# An antibody against a Ner DNA-binding domain

The binder, an antibody Fv, covers a helix and its flanking loops on the winged helix-turn-helix domain of a Ner protein from Gammaproteobacteria.

Target: MNHDQIKKALHDKGLTFTALAKASGKKYQTLTACSMRKVTSKPCALIIAAGLGMDVNEVFPDVEQYKSKSRKELTTGSLDKAKAALKKANLEVAVA

Starting heavy and light chains: VH: QVQLKESGPDLVQPSQTLSLTCTVSGFSLTSYAVHWVRQPPGKGLEWVGTLYYRGKTHYNSALKSRLSISRDTSKNQVFLKLSSLETEDTAMYYCTRSMLGDDRPTAMEYWGQGTSVTVSS VL: DIQMTQTTSSLSASLGDRVTFSCRASQDIKKNLNWYQQKPDGTVKLLIFYSDALISGVPSRFSGSGSGTDYSLTIANLEQEDFATYFCQQDYSSVVTFGSGTKLEIK

Backbone model:
């Protein structure tokens, strides 16, 4: 997915890069730079993929550094952690 | 393609004013920050100052009393003026562009080739 | 102003080695730390953004880490093109500062 597609797909799920940054503790600019392919950051790519409910290799098929042959279970565990962080942030906002 | 090119005099005298020009292409000065960085011979990199895309400036604390950075957006040029030159101002001078189109952060992705300036009697 | 300290001015290493560069800030810079490579010809490249994000096109043998005041750049499996000078730079403050640099030399 390109940057505009990622941004639109996040928006369609009621998410923004600002919301992902707040939930994950990542800098907003690192997440947008990752989406734009300006930087390679597996933690940021996993956070974006979690927000989209997609596998990181589906969102970023063009980035070899994110491909993990026998480590998808570890990547899935990191993805689950990112999903949990995002859900907690949304629940805290909804309760307020 | 993003390019930056420094130009100006290679030899200047103490007490004079250094005037350098950075000519840019492949981007708009109204979309990206431009930085000046210098390197004295055999020494490290020193940030001189930043011109943000909205026109605000920040300067190196040690230089700010002698320093002015400005632009002409229609000519794709950024200017450095450093007054009351000293021999310690002898350096390679680079202009650079930020990686991102925000006024922050200052990560400098694109660098000019540099222009050599000697301050000597 | 925030001072950036690179205590080691030069390192010697062989091809295939793993090397680590250290950089210390005079205060917490909250990961606002970038790494640059300068080749002997003067060419400067941005390598690492925000402590640990690798710039696109930089080989994956480069990595960054750190938080607070202490930051590191690591190069695994050194190649000929990696022999250069490495600078850290903080952009936490609007007054930007670089470290003094660490030169990597071939044994």
């Amino acid at each position: 997915m390109n940057h505009d597609q990622i941004k639109k797909a996040l928006h369609d799920k009621g998410l923004t890069f600002t919301a992902l940054a707040k939930a994950s503790g990542k800098k907003y600019q690192t997440l947008t730079a990752c989406s734009m392919r300006k930087v390679t950051s597996k933690p940021c790519a996993l956070i974006i993929a979690a927000g989209l409910g997609m596998d990181v290799n589906e969102v970023f098929p063009d980035v070899e550094q994110y491909k993990s042959k026998s480590r998808k279970e570890l990547t899935t565990g990191s993805l689950d952690k990112a999903k949990a962080a995002l859900k907690k942030a949304n629940l805290e906002v909804a309760v307020a | 393609q993003v390019q930056l090119k420094e130009s100006g005099p290679d030899l200047v005298q103490p007490s004079q004013t250094l005037s350098l020009t950075c000519t840019v292409s492949g981007f708009s000065l109204t979309s990206y920050a431009v930085h000046w960085v210098r390197q004295p011979p055999g020494k490290g990199l020193e940030w001189v100052g930043t011109l943000y895309y909205r026109g605000k400036t920040h300067y190196n604390s040690a230089l700010k009393s002698r320093l002015s950075i400005s632009r002409d957006t229609s000519k794709n040029q950024v200017f450095l003026k450093l007054s009351s030159l000293e021999t310690e101002d002898t350096a390679m001078y680079y202009c650079t562009r930020s990686m991102l189109g925000d006024d922050r952060p200052t990560a400098m992705e694109y660098w000019g080739q540099g222009t050599s300036v000697t301050v000597s009697s | 102003d925030i001072q950036m300290t690179q205590t080691t001015s030069s390192l010697s290493a062989s091809l295939g080695d793993r090397v680590t560069f250290s950089c210390r800030a005079s205060q917490d810079i909250k990961k606002n730390l970038n790494w640059y490579q300068q080749k002997p010809d003067g060419t400067v490249k941005l390598l690492i953004f925000y402590s640990d994000a690798l710039i696109s096109g930089v080989p994956s043998r480069f990595s960054g880490s750190g938080s607070g005041t202490d930051y590191s750049l690591t190069i695994a499996n050194l190649e000929q093109e990696d022999f250069a000078t490495y600078f850290c730079q903080q952009d936490y403050s609007s007054v930007v500062t670089f470290g003094s640099g660490t030169k990597l030399e071939i044994k």

The helix presents Y28, Q29, T30, T32, A33 and M36. K26 and K27 precede it, and a loop from R37 to S41 follows. Antibody residues are labelled heavy or light and numbered sequentially along each chain; unlabelled residues are the target's. All structures and binding effects here are model predictions, which experiments might contradict.

## Light CDR-L2 and its neighbours

Round 1 changes Y to K at light position 50 and L to P at light position 54, both in CDR-L2. The tyrosine lies against K27, and the leucine's backbone hydrogen-bonds to that of T40. Predicted binding is stronger, and this becomes the working design. Light K50 reaches both K27 and Q29, while light P54 keeps the backbone bond. Light D52 gains a salt bridge to K26, light K30 a backbone hydrogen bond to K27, and light F49 a contact with A33. Proline restricts backbone motion and may steady the loop, though either mutation could be responsible.

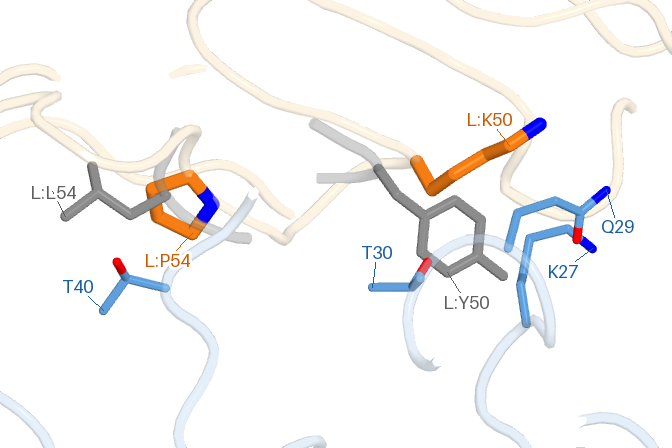
Light Y50K and L54P near K27, Q29, T30 and T40, with old side chains gray, new ones orange and target residues blue. Dashes in these pictures mark polar contacts in a single prediction; the discussion ignores those that don't recur across predictions.

Round 2 changes M to W at heavy position 99 (CDR-H3), which rests against K38, and S to E at light position 56, which hydrogen-bonds to T40 and the backbone of R37, K38 and V39. The variant is expected to be a much weaker binder. It cannot be placed reliably, but larger side chains may crowd this closely fitted target loop.

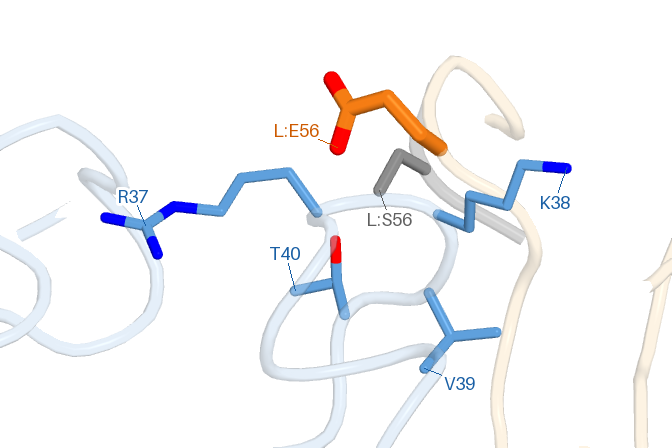
Light S56E beside R37, K38, V39 and T40.

Round 3 changes R to Y at heavy position 104, N to S at light position 32 and S to L at light position 56. The arginine grazes Y28 and Q29, the asparagine contacts K27, and the serine holds the target loop. Predicted binding weakens. Heavy Y104 meets Y28 and light S32 hydrogen-bonds to K27, but light L56 keeps only its backbone bond to K38. Losing the serine hydroxyl, along with the K26 salt bridge, probably outweighs the gains.

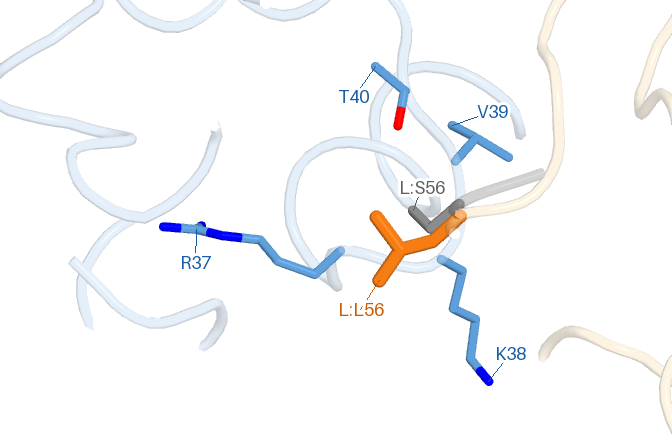
Light S56L beside R37, K38, V39 and T40.

Round 4 changes R to N at heavy position 97, near the like-charged K38; D to V at heavy position 102, which hydrogen-bonds to Y28; and A to N at light position 53, which touches V39. Predicted binding falls sharply, and no dependable complex emerges. Valine cannot make aspartate's side-chain hydrogen bond, which may outweigh any relief of repulsion at K38.

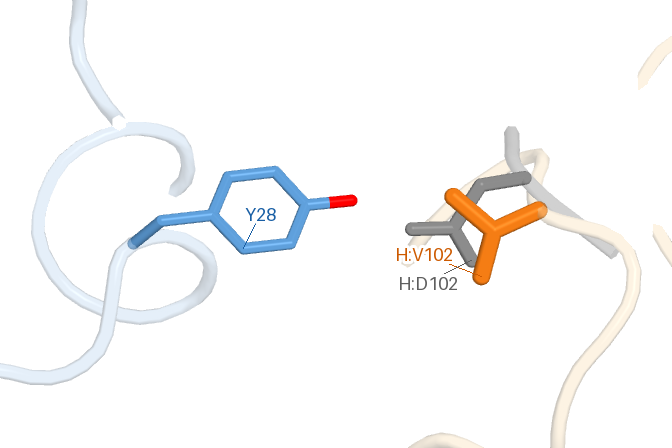
Heavy D102V near Y28, with the variant overlaid on the earlier design's pose.

Round 5 changes R to H at heavy position 104, at the edge of Y28 and Q29. It also changes K to Y at light position 50, beside K27 and Q29, and P to L at light position 54, bonded to T40. A much weaker binder is expected. The histidine only brushes Q29, light Y50 loses Q29, and round 1's gains at K26, K27 and A33 vanish. Undoing the light pair is the likely cause, although the histidine may contribute.

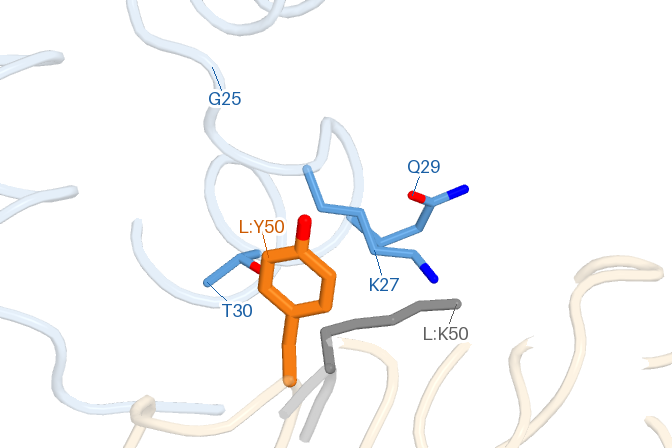
Light K50Y with G25, K27, Q29 and T30.

## Around K38 and V39

Round 6 changes M to Y at heavy position 99, against K38, and S to Y at light position 56, with its bonds from R37 to T40. Predicted binding is far weaker. Heavy Y99 contacts K38 and V39 and bonds to the K38 backbone, while light Y56 leans on K38 but loses its bonds to R37, V39 and T40. A hydroxyl at the tip of a ring probably sits too far out to replace serine's.

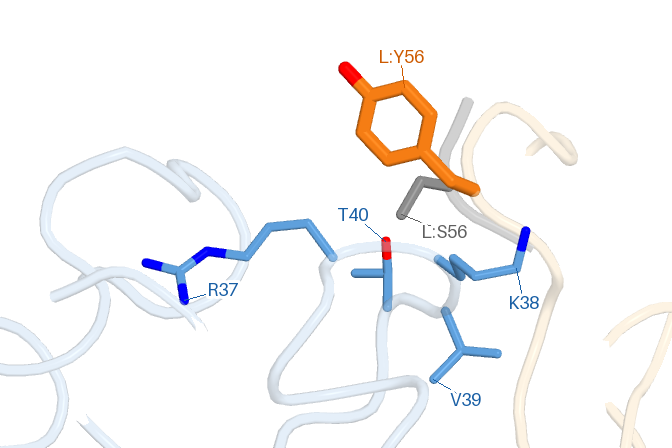
Light S56Y beside R37, K38, V39 and T40.

Round 7 changes K to S at light position 30, A to I at light position 53 and I to L at light position 55. The lysine makes a backbone bond with K27, the alanine touches V39, and the isoleucine skims K38 and V39. The result is expected to be a weaker binder. Light S30 and light L55 behave like their predecessors, and light I53 adds T30. However, light F49 loses T30, and the K26 salt bridge and T40 backbone bond disappear. The extra bulk may displace CDR-L2.

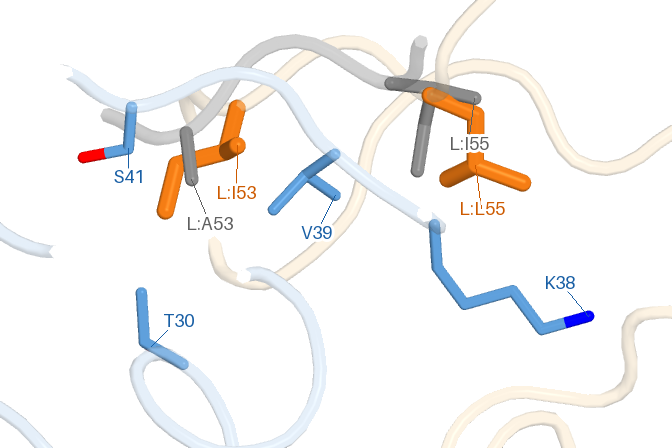
Light A53I and I55L near T30, K38, V39 and S41.

Round 8 changes E to Q at heavy position 109 and D to K at light position 52, which form salt bridges with K38 and K26, respectively. Predicted binding drops steeply. The glutamine hardly reaches K38, and the new lysine finds no lasting partner. These target lysines probably need opposite charges, though the round cannot show which bridge matters more.

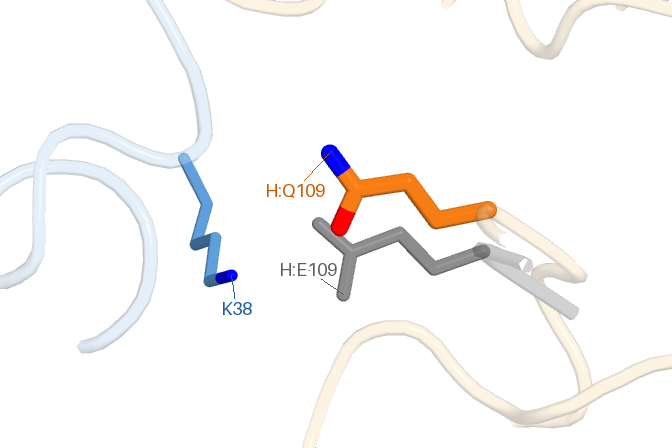
Heavy E109Q beside K38.

## Along the helix and K27

Round 9 changes E to G at heavy position 109, the partner of K38; N to R at light position 32, against K27; and F to I at light position 49, a framework residue spanning Q29, T30, A33 and V39. The variant is expected to be a far weaker binder, and its position on the target is uncertain. A lost salt bridge, a positive charge beside K27 and a missing aromatic ring could each contribute.

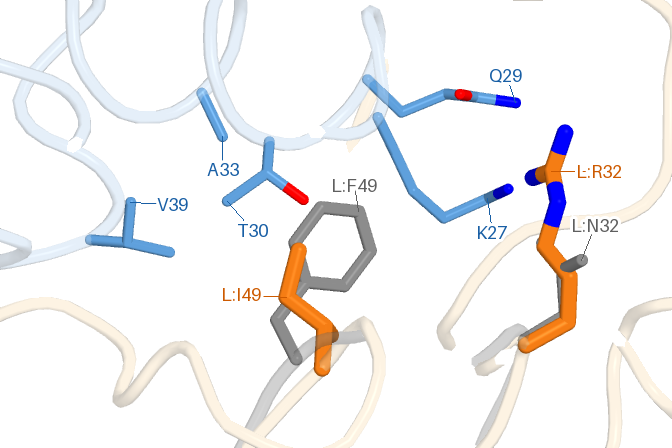
Light F49I and N32R near K27, Q29, T30, A33 and V39, with the variant overlaid on the earlier design's pose.

Round 10 changes Y to W at heavy position 32, R to K at heavy position 104 and K to E at light position 31. The old residues lie at the rim, grazing M36, Y28 with Q29, and K27, respectively. Predicted binding strengthens, making this the working design. The new residues only brush K38, Y28 and K27, in that order. Heavy E109 now also rests against K38, while light S56 loses its T40 bond. These contacts explain little, though glutamate may suit the positive surroundings of K26 and K27.

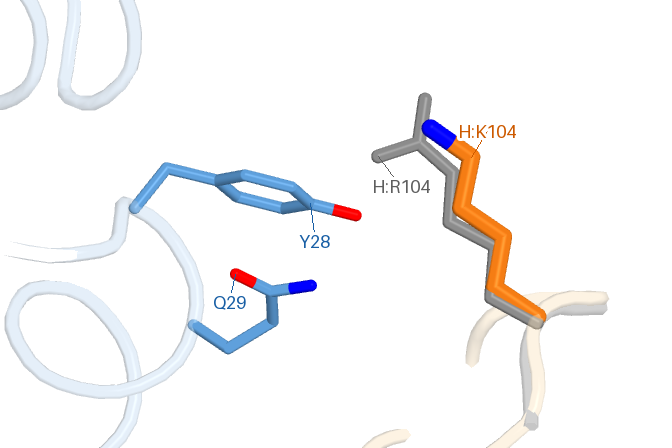
Heavy R104K near Y28 and Q29.

Round 11 changes K to Y at light position 50, against K27 and Q29, and P to L at light position 54, bonded to T40. Predicted binding is much weaker. Both positions keep their contacts, but the backbone bonds from light K30 to K27 and heavy M99 to K38 are lost. With no third mutation present, the difference belongs to this pair, which may work by positioning its neighbours.

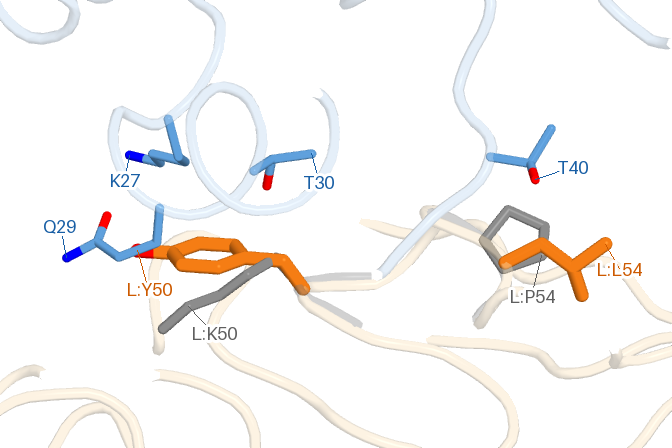
Light K50Y and P54L near K27, Q29, T30 and T40.

## Where CDR-H3 and CDR-L2 meet the target

Round 12 changes D to G at heavy position 102, bonded to Y28, and A to I at light position 53, against V39. The expected result is a much weaker binder. Glycine makes no lasting contact. As in round 7, light I53 reaches T30 while light F49 loses it and the K26 salt bridge breaks. The repetition suggests that isoleucine gains its contact at its neighbours' expense.

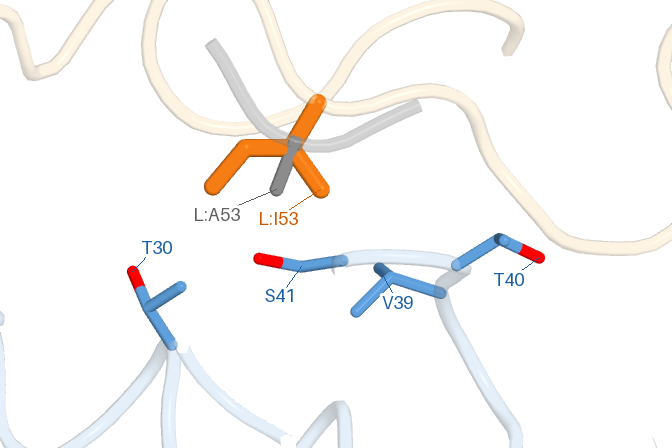
Light A53I near T30, V39, T40 and S41.

Round 13 changes D to E at heavy position 102, D to S at light position 52 and I to T at light position 55. The aspartates bond to Y28 and K26, respectively, and the isoleucine skims K38 and V39. Predicted binding is far weaker, with no trustworthy structure to inspect. Serine cannot form the salt bridge, and glutamate may be too long for the Y28 bond.

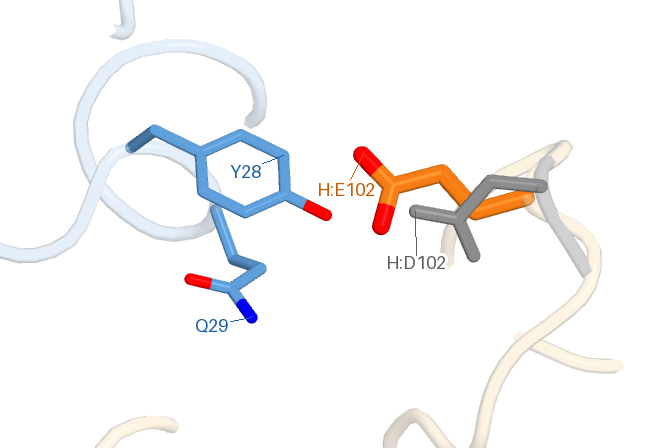
Heavy D102E near Y28 and Q29, with the variant overlaid on the earlier design's pose.

Round 14 changes D to Y at heavy position 102, E to L at heavy position 109 and S to E at light position 56. These residues hold Y28, the K38 side chain and the backbone from R37 to V39, respectively. Predicted binding weakens. The tyrosine finds no stable partner, the leucine scarcely meets K38, and light E56 contacts only K38, without a salt bridge. The lost polar bonds probably account for the decline.

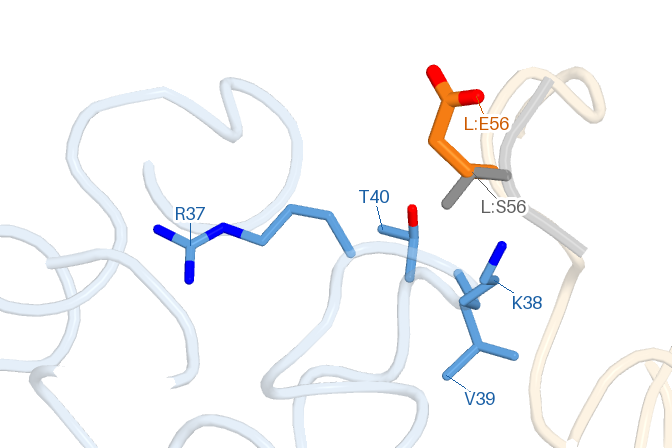
Light S56E beside R37, K38, V39 and T40.

Round 15 changes R to W at heavy position 97, near K38, and A to M at light position 53, against V39. This variant is expected to be a much weaker binder and has no reliable placement. Methionine may overfill the space beside V39, or the arginine may support CDR-H3 despite its charge.

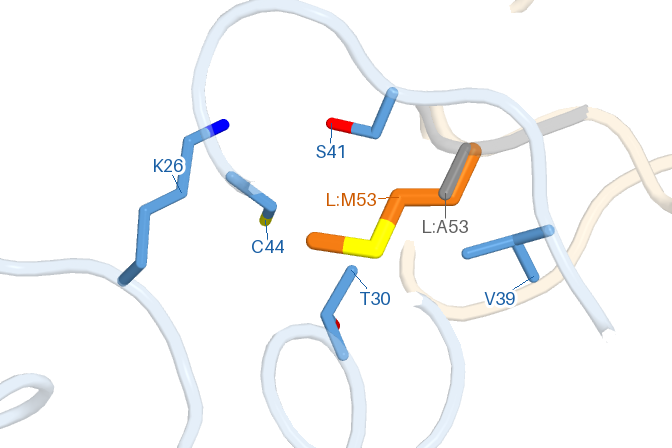
Light A53M near K26, T30, V39, S41 and C44, with the variant overlaid on the earlier design's pose.

## The whole interface

The best design comes from round 10 and is expected to be a much stronger binder than the starting antibody, with a confidently modelled interface. It carries light K50 and P54 from round 1, plus heavy W32, heavy K104 and light E31.

Its sequence: VH: QVQLKESGPDLVQPSQTLSLTCTVSGFSLTSWAVHWVRQPPGKGLEWVGTLYYRGKTHYNSALKSRLSISRDTSKNQVFLKLSSLETEDTAMYYCTRSMLGDDKPTAMEYWGQGTSVTVSS VL: DIQMTQTTSSLSASLGDRVTFSCRASQDIKENLNWYQQKPDGTVKLLIFKSDAPISGVPSRFSGSGSGTDYSLTIANLEQEDFATYFCQQDYSSVVTFGSGTKLEIK

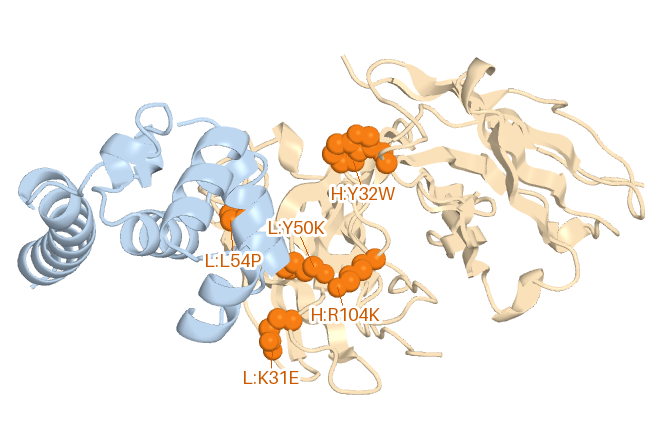
The final complex, with the target pale blue, the binder pale orange and side chains that differ from the start as orange spheres.

The predictions favor acidic partners for the target's lysines: heavy E109 for K38 and light D52 for K26. They also favor a short hydrogen-bond acceptor at heavy 102 for Y28, a small hydroxyl at light 56 for the backbone from R37 to V39, and alanine at light 53 against V39. Light F49 supplies an aromatic face over the helix, and heavy M99 a flexible side chain against K38. Light K50 and P54 are favored together, while most other preferences are inferred from combined mutations. The changes to avoid are removing the salt bridges and adding bulk at light 53, light 56 or heavy 99, where new contacts tend to come with the loss of existing polar bonds.